Scientist: The target is adenylate kinase isoenzyme 6, an enzyme that moves phosphate between nucleotides. The binder is a minibinder of 74 residues.
Target sequence: MKLPNILLTGTPGVGKTTLGKELASRSGLKYVNVGDLAREGHLYDGYDEEYGCPILDEDRVVDELEPQMTEGGVIVDYHGCDFFPERWFHIVFVLRTDNGILYKRLETRGYHEKKLQDNIQCEIFQVLYEEAMASYKEEIVHQLPSNEPEQLEDNINQISKWIEQWVKDHNP
Starting binder, the first reference: SKALYRRHKQTVQDLVQEFLKELKDPSFDKQDVLDEFLDIFKEFREKHKGDEPAPAIFKIIDDAEKWFRILVAQ

In silico complex, binder last:
Amino acid sequence: MKLPNILLTGTPGVGKTTLGKELASRSGLKYVNVGDLAREGHLYDGYDEEYGCPILDEDRVVDELEPQMTEGGVIVDYHGCDFFPERWFHIVFVLRTDNGILYKRLETRGYHEKKLQDNIQCEIFQVLYEEAMASYKEEIVHQLPSNEPEQLEDNINQISKWIEQWVKDHNP
Amino acid sequence: SKALYRRHKQTVQDLVQEFLKELKDPSFDKQDVLDEFLDIFKEFREKHKGDEPAPAIFKIIDDAEKWFRILVAQ
């Protein structure tokens, strides 16, 4: 049975993880958090002193994920997307959050000073949406609102219907 | 056009950075910084409202203004 690959991207704090885990639970697709993958596999190349965090080794992440992405049926969650092979994804979702709501979420996570400021600017200036539009065909990139619990449920239902239709279309 | 969109976005981004520095400077009154910020972008909107990328750029400005109001209220 052929299964689709889905990218969930967007600024940290927009709700990618909650959506991704719930979609995986309801659809039976596999959920992959690239941040967790990198930490568990030590997929880093250097350290960013300014932000106090390791630097992702993008090539090793791609190598680690390639077998699963070739098999299909994977939901990938990450706040970047320009290093993934374009052929991996059948659809890309960019979650968007009101900057007042996002500010509070990131502050609660312990973001402060420059890191908090830069991430809010990232959302205001649509950095991840523009990255996705530059990396993938326009027709597979979709923005989703991610401010309230109602929107989460609407997003789950909409994407679940898309998955069902995709499976039908590719498994006659 | 994409070139005009990018130029306007960069202008907005540069202005936001300048005003963020003023908000961090205790010699400036935060409400005065916000008032000037809003005035400059009011002028920007009037100057550019007929440009093709105006709706997209004005959405970015809306979000920046909301963010600055939050920062000043703290």
Where on the target does it sit?

Colleague: On a mostly helical surface. Asn99, Gly100, Tyr103, Gln117, Ile120, Gln121, Ile124, Phe125, Glu130 and Glu138 lie in helices, and Gln126 in a loop. The binder uses helices 1 and 3. From helix 1, Lys9 pairs with target Glu130, and Val12, Gln13 and Val16 pack against Phe125. From helix 3, Trp67 covers Gln117, Ile120, Gln121 and Ile124. Structures and outcomes alike are computed; no affinity has been measured.

Scientist: Start near the end of helix 3, with L71F. What happens?

Colleague: Predicted affinity falls, so the reference stays. Leu71 packs against target Tyr103; Phe71 loses that contact and only comes near Gln117. The larger ring probably fits less well here.

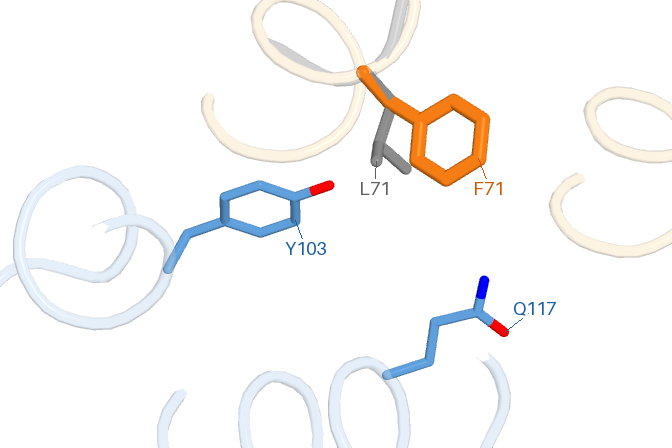
Close-up of L71F, with the old side chain gray, the new one orange, and target residues Tyr103 and Gln117 blue. Here and below, any dashes link polar atoms that lie close in one sampled model; only those that persist from model to model count as bonds in the text.

Scientist: Next, a double mutant: Q17M on helix 1 with K66L on helix 3.

Colleague: This pair is predicted to be strongly deleterious, and neither change is kept. Gln17 hydrogen-bonds to target Gln121, while Met17 only sits near it. Lys66 forms a salt bridge with Asp98; Leu66 merely approaches Asn99 and Gly100. Leu71 and Gln74 also stop packing on Tyr103. Two polar partners are probably left unsatisfied, but the pair can't say which change costs more.

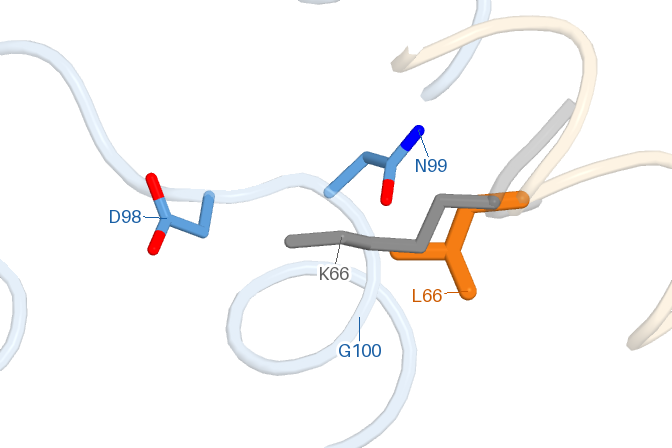
Close-up of K66L, with target residues Asp98, Asn99 and Gly100.

Scientist: And L20E on helix 1 together with D63E on helix 3?

Colleague: Predicted affinity falls, and the reference is unchanged. Leu20 packs on target Gln117; Glu20 hydrogen-bonds to Gln121 instead, while Gln17 loses its own bond to that residue. At 63, the backbone hydrogen bond to Asn99 and the packing on Ile124 survive, and the Glu63 side chain adds a bond to Asn99. It also lies close to Asp98, so repulsion between like charges may contribute. The two changes aren't separated.

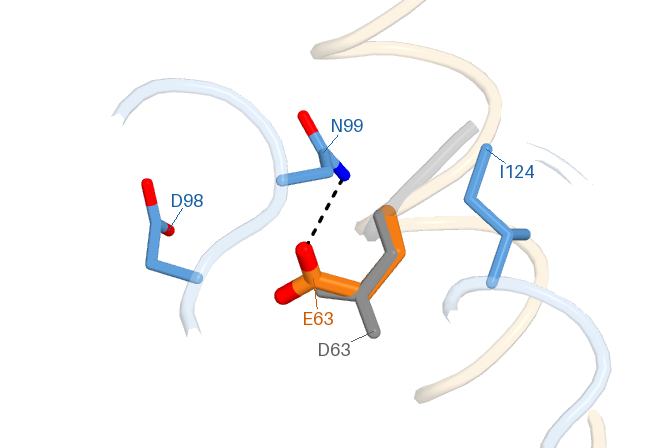
Close-up of D63E, with target residues Asp98, Asn99 and Ile124.

Scientist: What about D29E, in the loop after helix 1?

Colleague: It is predicted to be neutral, and the reference stays. Neither Asp29 nor Glu29 has a steady contact with the target, and the charge is the same, so little should change.

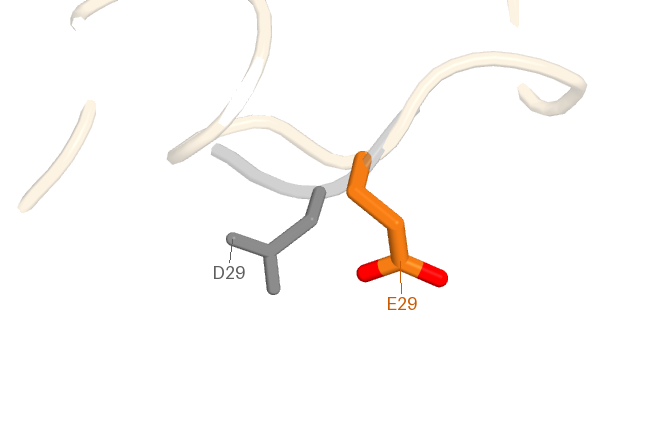
Close-up of D29E, where no target residue is close enough to be drawn.

Scientist: Back on helix 1, facing target Phe125: Q13F?

Colleague: Predicted affinity rises, and this mutant becomes the reference. Both Gln13 and Phe13 pack on Phe125, so the partner is the same but the chemistry differs: an aromatic, nonpolar side chain likely suits another aromatic ring better than a polar one does. The gain comes even though Leu71 no longer packs on Tyr103.

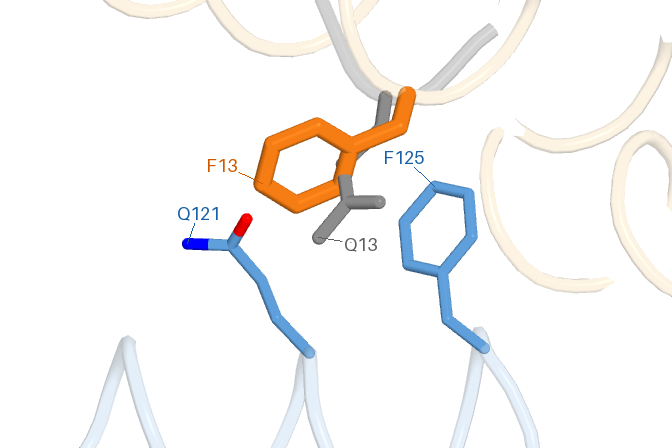
Close-up of Q13F, with target residues Gln121 and Phe125.

Scientist: Then F13M, combined with D63E again?

Colleague: This mutant is predicted to be deleterious, so Phe13 and Asp63 remain. Met13 still packs on Phe125, but without an aromatic ring. Glu63 again gains a side-chain bond to Asn99 and again sits near the like charge of Asp98. Either change could be responsible.

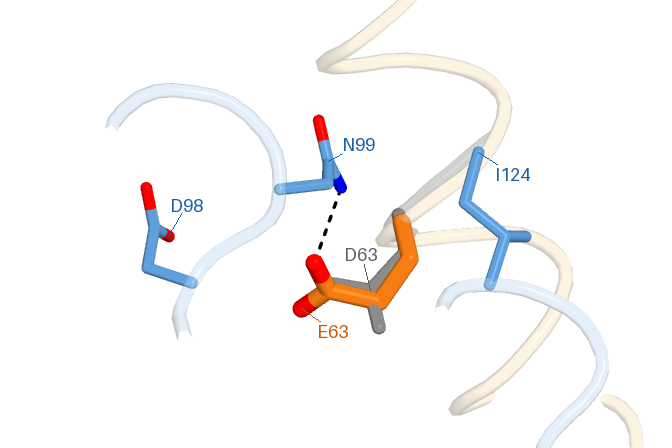
Close-up of D63E in the mutant that also carries F13M, with target residues Asp98, Asn99 and Ile124.

Scientist: At the very end of the chain, Q74V?

Colleague: Predicted affinity drops, and the change is not kept. Gln74 hydrogen-bonds to target Tyr103, whereas Val74 has no steady contact; its side chain can't form such a bond. Tyr5 also loses its hydrogen bond to Gln126, which may add to the cost.

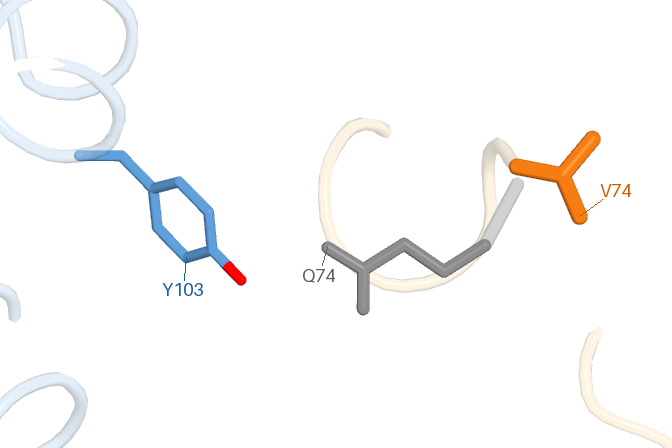
Close-up of Q74V, with target residue Tyr103.

Scientist: Position 66 again, now alone: K66Q?

Colleague: Neutral, by prediction, and the reference keeps Lys66. The salt bridge to Asp98 disappears, and Gln66 only comes near Asn99 and Gly100. That bridge therefore seems to contribute little by itself.

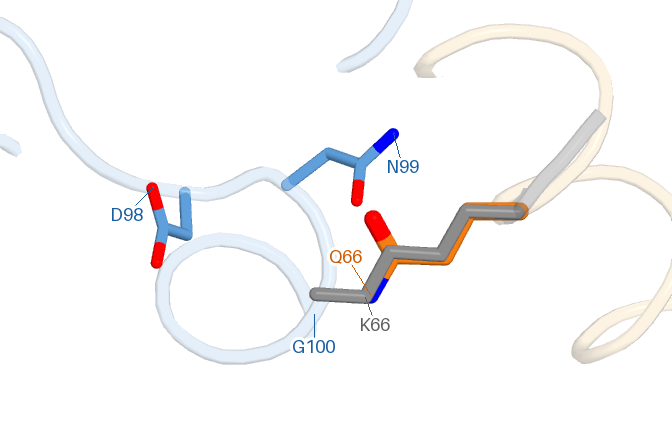
Close-up of K66Q, with target residues Asp98, Asn99 and Gly100.

Scientist: K24R, late in helix 1?

Colleague: Predicted affinity barely moves, and the reference stands. Lys24 and Arg24 both hydrogen-bond to target Gln117 and both are positively charged, so one plausibly stands in for the other.

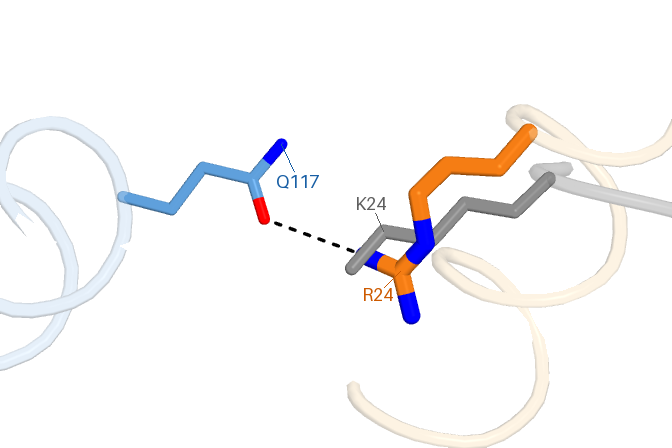
Close-up of K24R, with target residue Gln117.

Scientist: K9L, in the middle of the helix 1 contact?

Colleague: That change is predicted to be deleterious, and Lys9 stays. Lys9 makes a salt bridge with target Glu130, hydrogen-bonds to the backbone of Phe125 and packs on both residues. Leu9 keeps only the packing on Phe125. Ile60 gains contacts with Ile124 and Gln126, but these don't seem to make up for the lost charge pairing.

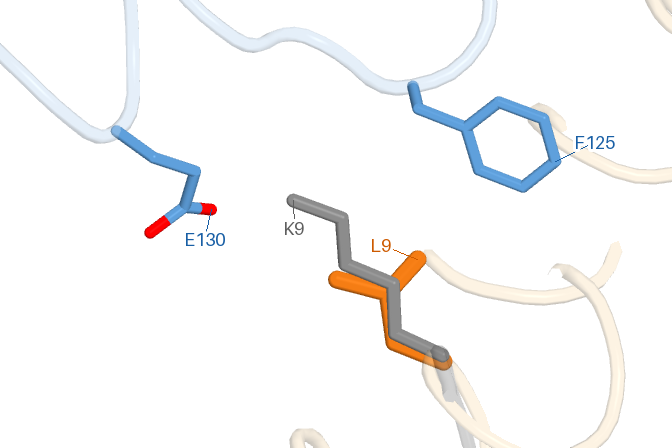
Close-up of K9L, with target residues Phe125 and Glu130.

Scientist: L38F, on helix 2?

Colleague: No real change in predicted affinity, so the reference holds. Helix 2 lies away from the interface, and neither Leu38 nor Phe38 has a steady contact with the target.

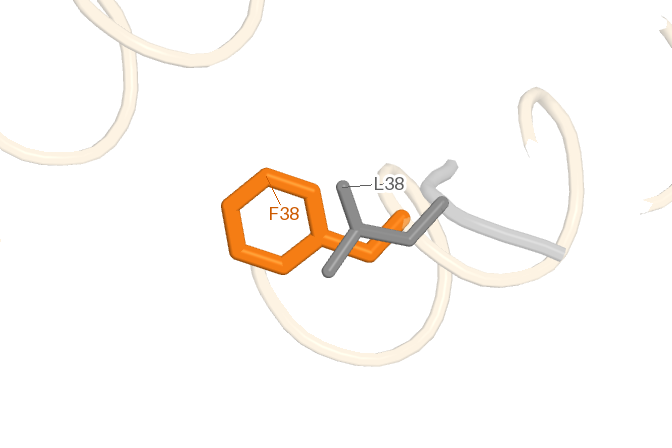
Close-up of L38F, where no target residue is close enough to be drawn.

Scientist: A64K, on helix 3?

Colleague: Predicted affinity falls sharply, and Ala64 stays. Ala64 sits close to target Ile124. With Lys64, the prediction no longer places the binder reliably, so there are no new contacts to compare. A long, charged side chain is probably a poor match for a tight spot beside a nonpolar residue.

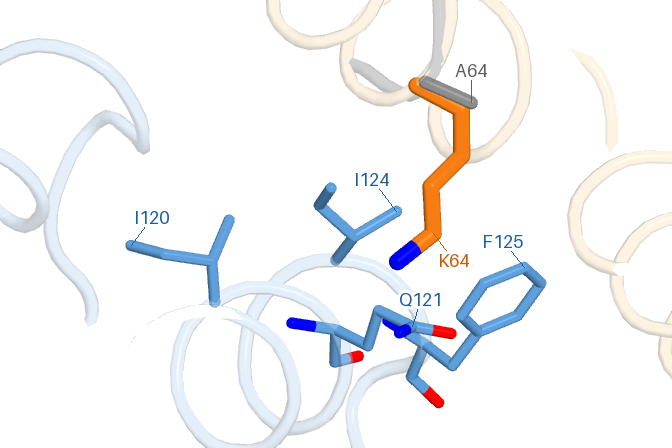
Close-up of A64K, the mutant laid onto the earlier design's pose, with target residues Ile120, Gln121, Ile124 and Phe125.

Scientist: One aromatic for another on helix 3: W67F?

Colleague: It is predicted to be beneficial, and Phe67 enters the reference. Trp67 packs on target Gln117, Ile120, Gln121 and Ile124. Phe67 gives up Gln121 but reaches Tyr103, where Leu71 packs once more. Lys24 loses its hydrogen bond to Gln117. The smaller ring may simply fit this surface better while staying aromatic.

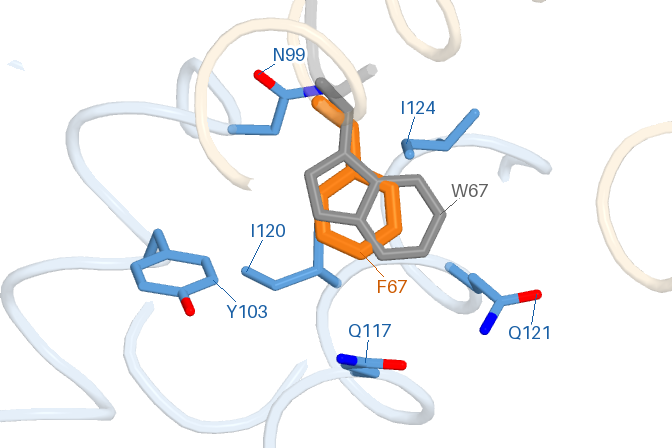
Close-up of W67F, with target residues Asn99, Tyr103, Gln117, Ile120, Gln121 and Ile124.

Scientist: Now K66Q returns, this time with R6Q on helix 1.

Colleague: Predicted affinity rises again, and both changes carry forward. Arg6 has no steady contact, and Gln6 only comes near target Glu130. Gln66 gives up the salt bridge with Asp98 for a loose approach to Asn99 and Gly100. These contacts don't explain the gain. K66Q alone is neutral earlier, but in a reference that still has Trp67, so the credit can't be assigned.

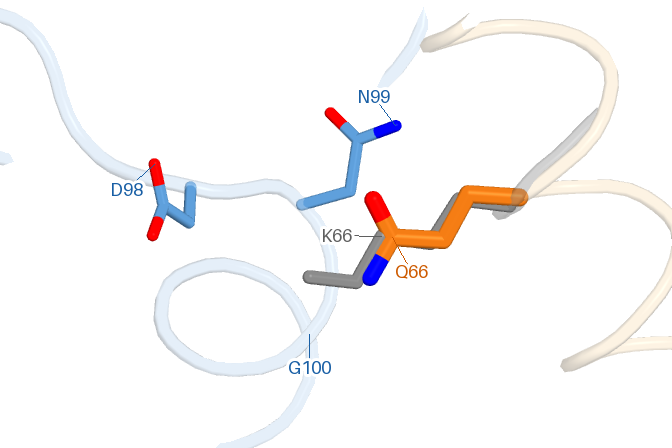
Close-up of K66Q in the mutant that also carries R6Q, with target residues Asp98, Asn99 and Gly100.

Scientist: F13V with Q66H?

Colleague: Strongly deleterious, by prediction; Phe13 and Gln66 stay. Val13 still touches Phe125 but is smaller and not aromatic, and neighboring Val12 loses its packing there. His66 packs on Asn99, and Leu20 gains Gln121. The weaker cover over Phe125 may matter most, though the pair doesn't prove it.

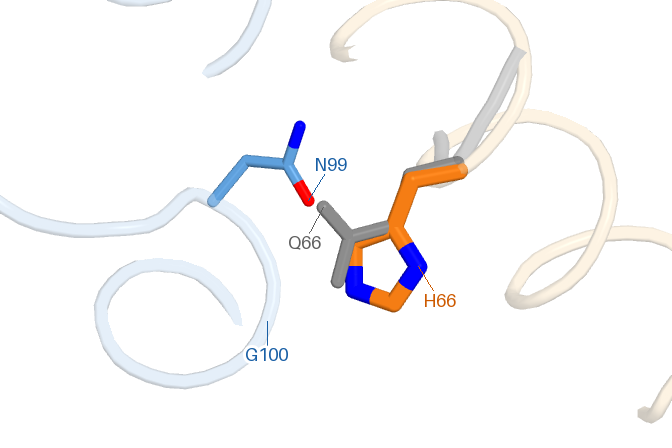
Close-up of Q66H in the mutant that also carries F13V, with target residues Asn99 and Gly100.

Scientist: And K2E, at the start of helix 1?

Colleague: Predicted to be neutral, so Lys2 stays. Lys2 lies only loosely near target Glu138, and Glu2 has no steady contact. Lys9 loses its hydrogen bond to the Phe125 backbone, yet the outcome hardly shifts; the contacts don't say why.

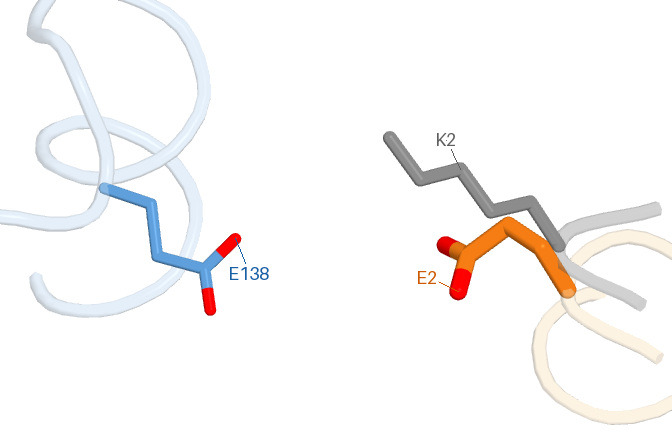
Close-up of K2E, with target residue Glu138.

Scientist: Which design stands as the best overall?

Colleague: The one carrying R6Q, Q13F, K66Q and W67F. Its predicted affinity is far above the starting design's, and its modelled interface is confident, though whether it really binds is unknown.
Final binder: SKALYQRHKQTVFDLVQEFLKELKDPSFDKQDVLDEFLDIFKEFREKHKGDEPAPAIFKIIDDAEQFFRILVAQ

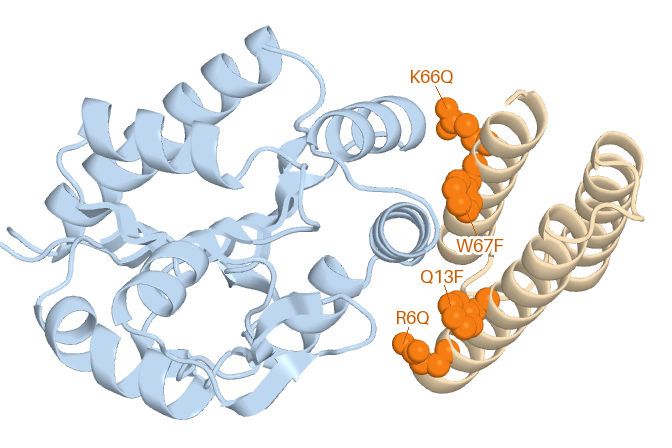
The whole final complex, with the target pale blue, the binder pale orange, and the side chains that differ from the start shown as orange spheres.

Scientist: So what does this target want from a binder?

Colleague: The predictions favor a nonpolar, aromatic patch on helix 1 over target Phe125. Phe13 does better than Gln13, and the Met and Val mutants both fall, though each carries a second change. Beside it, a positive charge at position 9 should answer Glu130; Leu9 loses that.

On helix 3, they favor Phe67 over Trp67 against Tyr103, Gln117, Ile120 and Ile124, and Leu71 over the bulkier Phe71. Position 64 should stay small: Lys64 is among the most damaging changes. At the chain's end, a polar Gln74 that can hydrogen-bond to Tyr103 is preferred to Val74.

Some lessons stay tentative. Glu63 appears in two mutants that fall, each time with a partner, so keeping Asp63 near Asp98 is the cautious choice. Position 66 tolerates Gln, while Leu66 and His66 appear only in pairs that fare badly. Changes away from the contact, at 29 and 38, are expected to do little.